# Tuning a nanobody against a glycosyltransferase-like domain

The target is a glycosyltransferase subfamily 4-like N-terminal domain-containing protein from Alphaproteobacteria, possibly just one domain of it. The site spans helices, strands and their connecting loops, with many lysines set among hydrophobic side chains.

Target sequence: MKKYKLLYFVSEDEYFLSHKIFQAKDALKNKFDVMIICNFTKYEKRIRSKGFKTQNINFNRKSINPINNITCLIRLLKIIHTFKPNIIQCFALKPILITTIALS

Starting nanobody (VHH): QVQLQESGGGLVQPGGSLRLSCSASGSDFIISLMGWYRQALGKQRELVANIFKDGDTDYIDSVKGRFTISRDNAKNMVYLQMNSLKPEDTAVYFCNAYAWRDDPYSVREDYWGQGTQVTVSS

Predicted starting complex, target first:
């Protein structure tokens, strides 16, 4: 049976642990394959220990630098091509915008 | 590849107790979610309980308060303490591991033990 793949794109690893961890655990219980992408600063090992795949994306929430956004978009396209998620959940404005462009 | 071996099944009277054990072996895999499923004669395999590597647990309603899942990560063991057993709990119990290679692009897979019979006499 095909496994559904769920990608979480969050701006901060702390936000995932505090706000999305229970939804993501429910997905694992239903045999989804779950990956978290963000610019991990503190909690990547802790998130992996809970059963999640992780990929770092060099995302600067405060930067308006277009080169960082283009680099982030290229990285996201590579992750999408390789992981092939069925569902992408984005949290915060900048992940939503980058993901919307990546999927257009 | 993950290999699972269950033990602890048997015949018990109603109201009795059994403790199931499952050992997990294998290298290069991350086993993040383990659980117990059961299959009664003529029925589909159903979840009984899950436990995450961090110790967080989940149970189906019919076993809450009677069954306790626990995990020893150092020994790669998972246990199911079954108390106040009922004839309806009669089934083959399967250990399950939901695991992946330490490569975020690898496919997660279910691994199953051979099963252990639990019979609660009527």
């Amino acid at each position: 049976m095909k496994k559904y793949k769920l990608l979480y794109f969050v701006s901060e690893d702390e936000y995932f642990l505090s706000h999305k961890i229970f939804q993501a655990k429910d997905a694992l219980k239903n045999k989804f394959d779950v990956m978290i992408i963000c610019n991990f600063t503190k909690y990547e090992k802790r998130i992996r220990s809970k059963g999640f795949k992780t990929q770092n994306i060099n995302f600067n929430r405060k930067s308006i630098n277009p080169i960082n956004n283009i680099t982030c978009l290229i990285r996201l396209l590579k992750i999408i091509h390789t992981f092939k998620p069925n569902i992408i959940q984005c949290f915060a404005l900048k992940p939503i915008l980058i993901t919307t462009i990546a999927l257009s | 590849q993950v290999q699972l071996q269950e033990s602890g099944g048997g015949l018990v009277q109603p109201g009795g107790s059994l403790r199931l054990s499952c050992s997990a072996s294998g290298s290069d895999f991350i086993i993040s979610l383990m659980g117990w499923y059961r299959q009664a004669l003529g029925k589909q395999r159903e979840l009984v309980a899950n436990i995450f590597k961090d110790g967080d647990t989940d149970y189906i309603d019919s076993v809450k308060g009677r069954f306790t899942i626990s995990r020893d990560n150092a020994k790669n063991m998972v246990y199911l303490q079954m108390n106040s057993l009922k004839p309806e709990d009669t089934a083959v119990y399967f250990c399950n591991a939901y695991a992946w290679r330490d490569d975020p692009y690898s496919v997660r897979e279910d691994y199953w033990g051979q099963g252990t019979q639990v019979t609660v006499s009527s």

All structures and binding effects here are computed, so they would need confirming at the bench. Numbering runs sequentially along each chain rather than by an antibody scheme. Each trial mutates the best design so far, which I call the baseline.

## CDR3 along the strands, CDR2 beside them

Trial 1 is R108Q+D110E. As far as predicted binding goes, the pair is highly beneficial and becomes the baseline. Binder Q108 gives up arginine's salt bridge to target D33 but makes backbone hydrogen bonds to target K3 and D33, and no longer puts a positive charge beside target K53. Binder E110 keeps the salt bridge to target K31 and loses the one to K3. Relief of repulsion is a plausible cause, though this trial cannot separate the mutations.

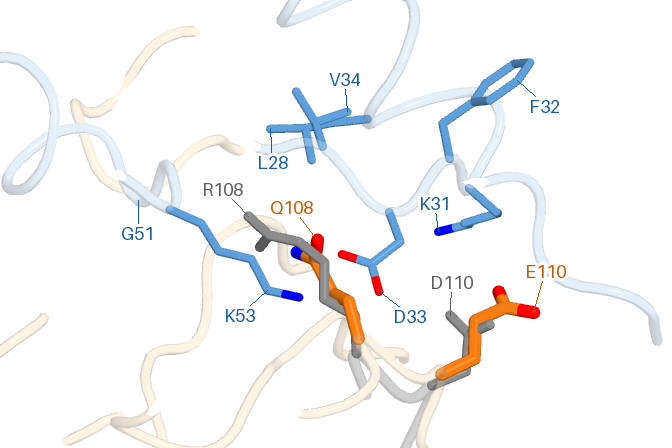
R108Q+D110E near target K31, D33 and K53, with old side chains gray, new ones orange and target residues blue. In every panel, a dashed line is a polar contact in that particular model; a bond that most other predictions lack is treated as absent in the text.

In trial 2, K53R yields a binder expected to grip the target less firmly than the baseline. In CDR2, arginine still lies against target S49, K50 and G51, and adds a hydrogen bond to the S49 backbone. Other contacts appear too, but binder Y98 loses its hydrogen bonds to the backbone of target K31 and F32, which may outweigh the gains.

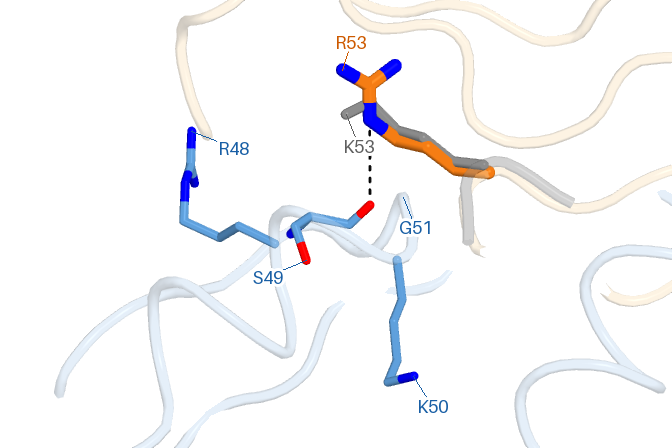
Binder K53R beside target S49, K50 and G51.

Trial 3 puts Y98K in the binder: likely a poorer binder than the baseline. This CDR3 tyrosine rests on target L28, K31 and F32. With lysine, the nanobody docks differently, leaving the new charge near target K42. I suspect the ring helps set the orientation.

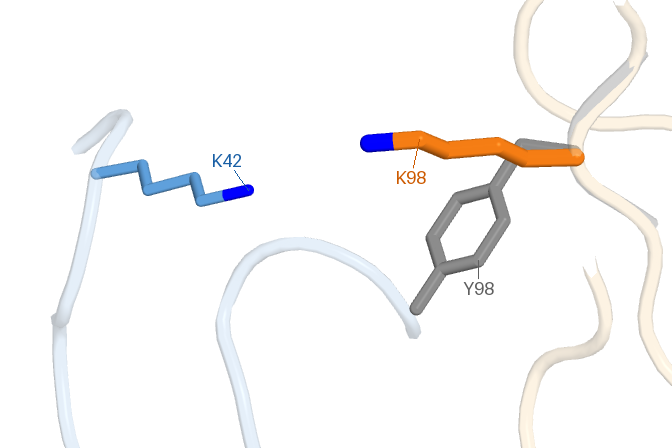
Y98K near target K42, with the old binder laid onto the new pose.

So here's the deal with E110D, trial 4: it is predicted to bind better, and it is carried forward. The shorter acid regains the salt bridge to target K3 while holding K31, so it seems to fit these lysines better. The baseline now differs from the start only by R108Q, which pins the earlier gain on that mutation.

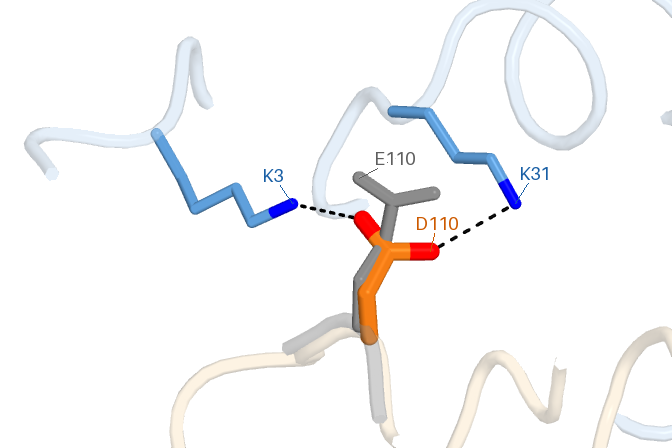
E110D with target K3 and K31.

Here's my read on Y105F+Q108R, trial 5: probably a large loss in computed affinity. In CDR3, F105 stays on the patch formed by target M35, T82 and F83 but cannot hydrogen-bond to Q55. Binder R108 recovers its salt bridge to target D33, along with its unfavorable closeness to target K53.

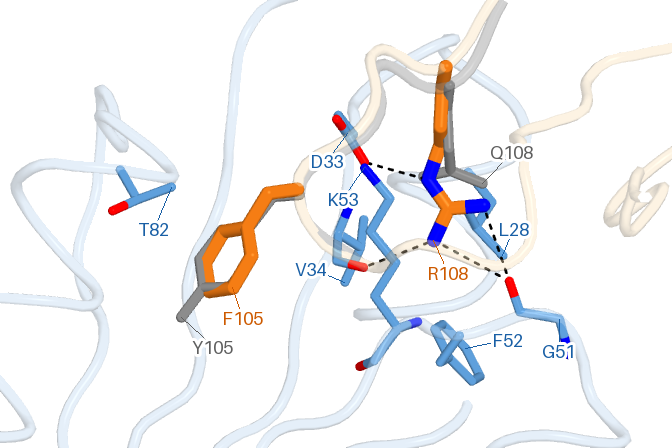
Y105F+Q108R with target D33, K53 and T82.

Trial 6 takes Y105F alone, and for modelled binding it is neutral, so the baseline keeps tyrosine. The ring covers the same target residues, and the hydroxyl's bond to target Q55 looks dispensable. That points to Q108R as the problem in trial 5: a salt bridge may not pay when a like charge sits next door.

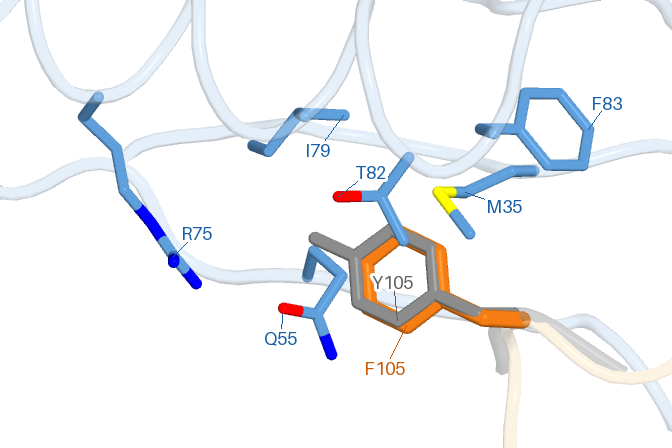
Y105F against target M35, Q55, T82 and F83.

## Around the target's K25 to F32 stretch

In trial 7, F52D yields a binder predicted to hold the target far less firmly. The CDR2 phenylalanine lies across target K25, L28 and K29, and with aspartate the complex cannot be placed reliably. An acid looks tempting near lysines, but their hydrocarbon stems and the leucine probably offer a greasy surface here.

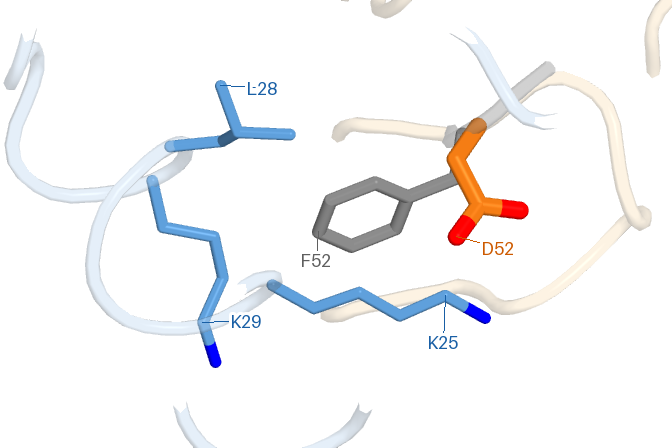
Binder F52D laid onto the earlier design's pose, by target K25, L28 and K29.

Trial 8 puts Y98E in the binder: likely a much poorer binder than the baseline. Glutamate forms salt bridges with target K3 and K31, but gives up the packing on L28, K31 and F32 and the hydrogen bonds to the target backbone. Since either charge does worse here, tyrosine's shape and hydrogen bonding seem to be what counts.

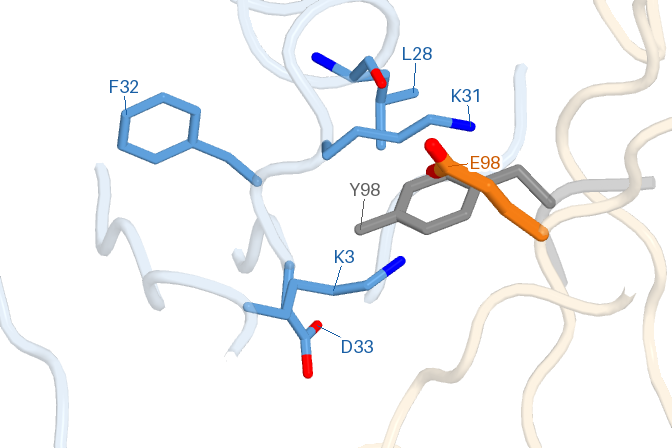
Y98E among target K3, L28, K31 and F32.

The deal with N50D+E109Y, trial 9, is that predicted binding stays about the same, and neither is kept. In CDR2, D50 turns a glancing contact with target K29 into a salt bridge. In CDR3, Y109 only grazes target K3, as glutamate does. The cost of stripping water from the charges may cancel the new bridge.

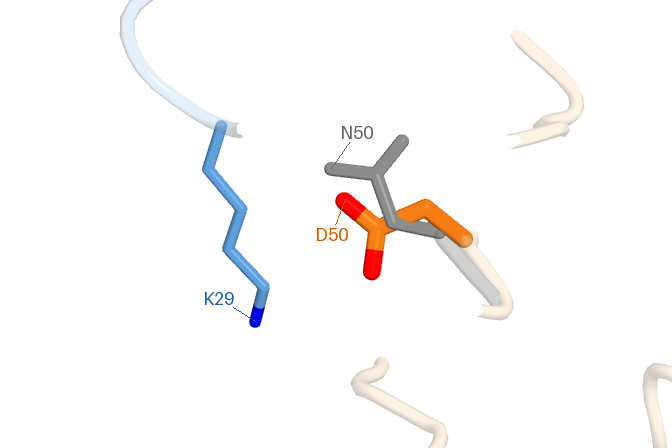
N50D next to target K29.

My read on L33Y+D110N, trial 10: probably a steep drop in predicted affinity. In the baseline, L33 of CDR1 leans on target K29, and binder D110 pairs with target K3 and K31. The variant has no dependable docking, so crowding by tyrosine, the lost charge or both could be responsible.

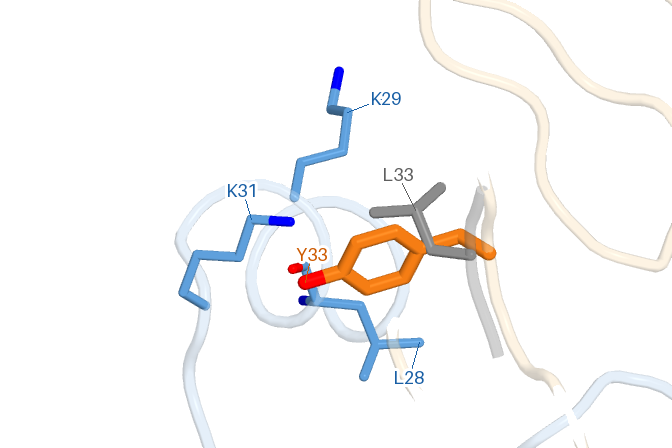
L33Y laid onto the earlier design's pose, near target L28, K29 and K31.

## Aromatic contacts and the CDR1 edge

Trial 11 is Y105V. As far as computed binding goes, it is detrimental. Valine makes no lasting target contact, and neighboring binder P104 loses its backbone hydrogen bond to target K53. Given that phenylalanine is tolerated, reaching target M35 and F83 apparently takes a larger side chain than valine.

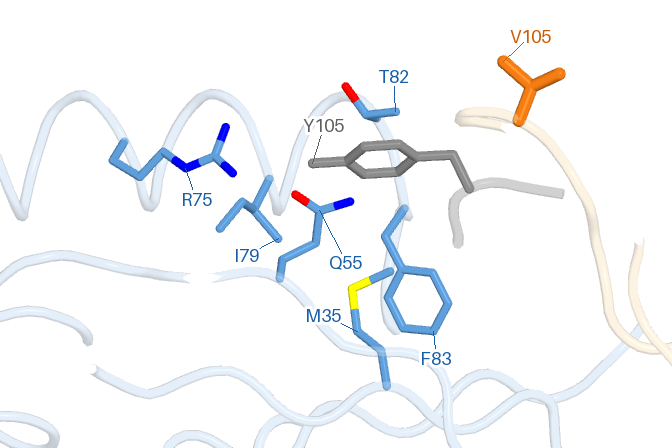
Y105V facing target M35, Q55, T82 and F83.

In trial 12, I30D yields a binder expected to grip about as firmly as the baseline, which stays unchanged. This CDR1 isoleucine only brushes target G51, and aspartate has no consistent partner, as fits a peripheral position.

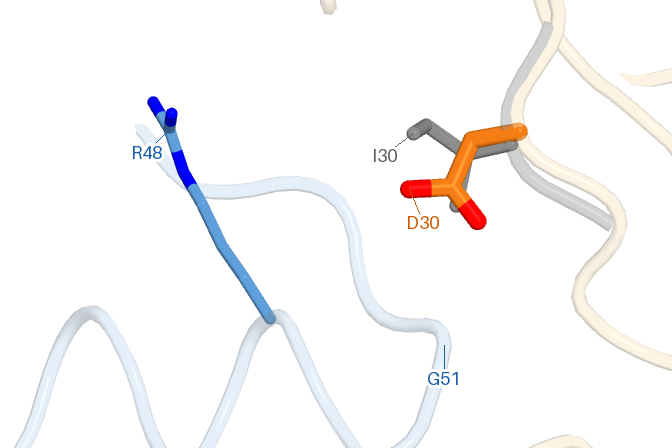
I30D near target R48 and G51.

Trial 13 puts F52V in the binder: likely far poorer in modelled binding. No trustworthy arrangement emerges once the ring over target K25, L28 and K29 is gone. Valine fares badly just as aspartate does, suggesting that hydrophobicity alone cannot replace the ring's broad face.

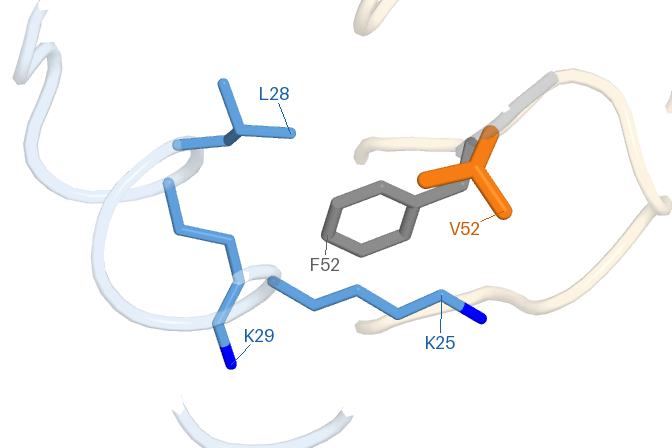
Binder F52V laid onto the earlier design's pose, by target K25, L28 and K29.

## Polar positions in CDR2 and CDR3

Here's the deal with Q108F+D110Q, trial 14: it is predicted to bind much worse. The mutations replace the glutamine that hydrogen-bonds to target D33 and V34, and neutralize the acid serving target K3 and K31. The variant's placement is too uncertain to divide the blame.

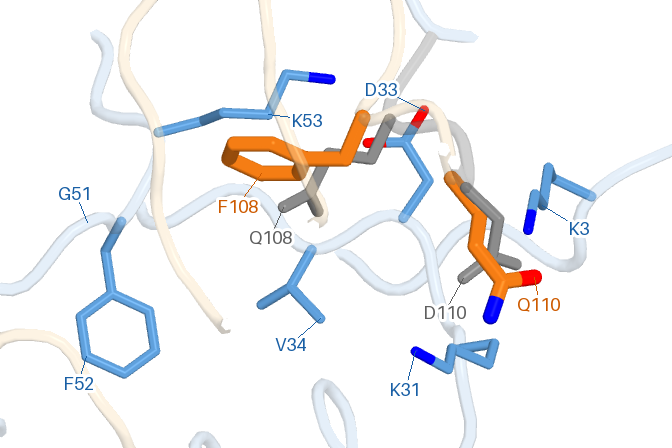
Q108F+D110Q laid onto the earlier design's pose, with target K3, K31, D33 and V34.

My read on D54R, trial 15: probably a loss in computed affinity. This CDR2 aspartate bridges to target K25 and K50. Arginine gains a hydrogen bond to target S49 but sets a positive charge beside K50, presumably turning attraction into repulsion.

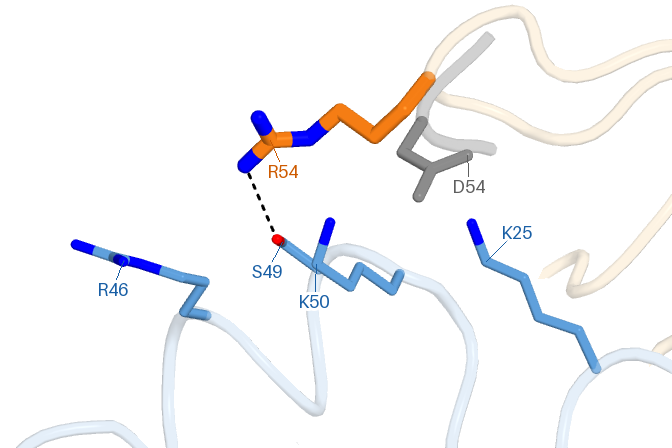
D54R with target K25, S49 and K50.

Trial 16 is N96R+Q108I, and for predicted binding it is severely detrimental. In the baseline's CDR3, N96 hydrogen-bonds to target K31, and Q108 to target D33 and V34. Arginine might repel that lysine, and isoleucine has no polar side chain, but without a credible pose both explanations are guesses.

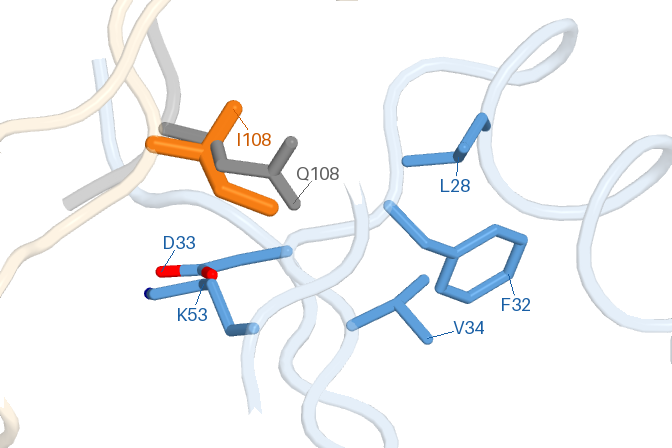
Q108I laid onto the earlier design's pose, near target D33, V34 and K53.

In trial 17, K53Q+Y98K yields a binder expected to grip far less firmly. It finds no well-defined position on the target. Y98K already hurts alone, and changing binder K53, which lies along target S49 to G51, may add to the damage, though K53Q is not tested separately.

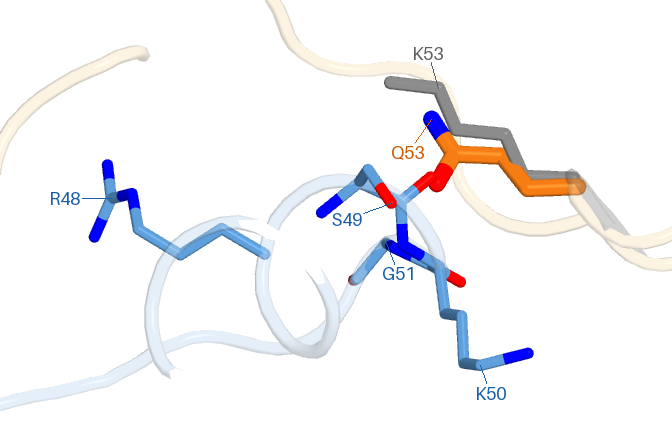
Binder K53Q laid onto the earlier design's pose, beside target S49, K50 and G51.

Trial 18 puts K53L+E109D in the binder: likely a better binder by prediction, and the new baseline. Binder L53 keeps the packing on target S49, K50 and G51 without bringing a positive charge to that basic patch. Binder D109 turns a marginal contact with target K3 into a salt bridge. Either or both could explain the gain.

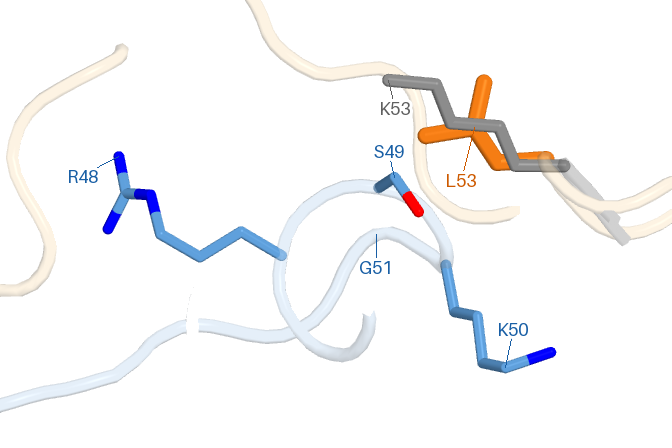
Binder K53L beside target R48, S49, K50 and G51.

## The whole interface

The best design carries K53L+R108Q+E109D and is predicted to bind far better than the start, with a confidently modelled interface.

Final sequence: QVQLQESGGGLVQPGGSLRLSCSASGSDFIISLMGWYRQALGKQRELVANIFLDGDTDYIDSVKGRFTISRDNAKNMVYLQMNSLKPEDTAVYFCNAYAWRDDPYSVQDDYWGQGTQVTVSS

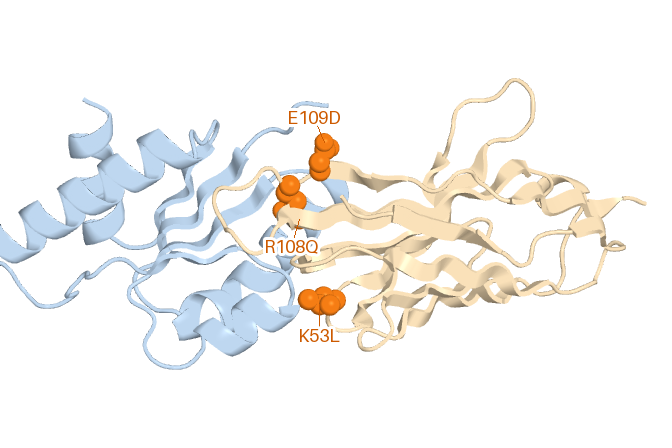
The final complex, target pale blue and binder pale orange, with side chains that differ from the start as orange spheres.

The predictions favor a binder with aromatic anchors: F52 over target K25, L28 and K29, Y98 against target L28, K31 and F32, and tyrosine or phenylalanine at 105 on the patch around target M35 and F83. Around those, they favor acids facing lysines, notably binder D54 toward target K25 and K50, and aspartate over glutamate at 110 toward target K3 and K31. Glutamine is preferred at binder 108, and binder L53 and D109 are favored as a pair.

They argue against arginine at binder 53, 54 or 108, all near target lysines, and against trading an anchoring ring for a small or charged side chain, even one that makes new salt bridges.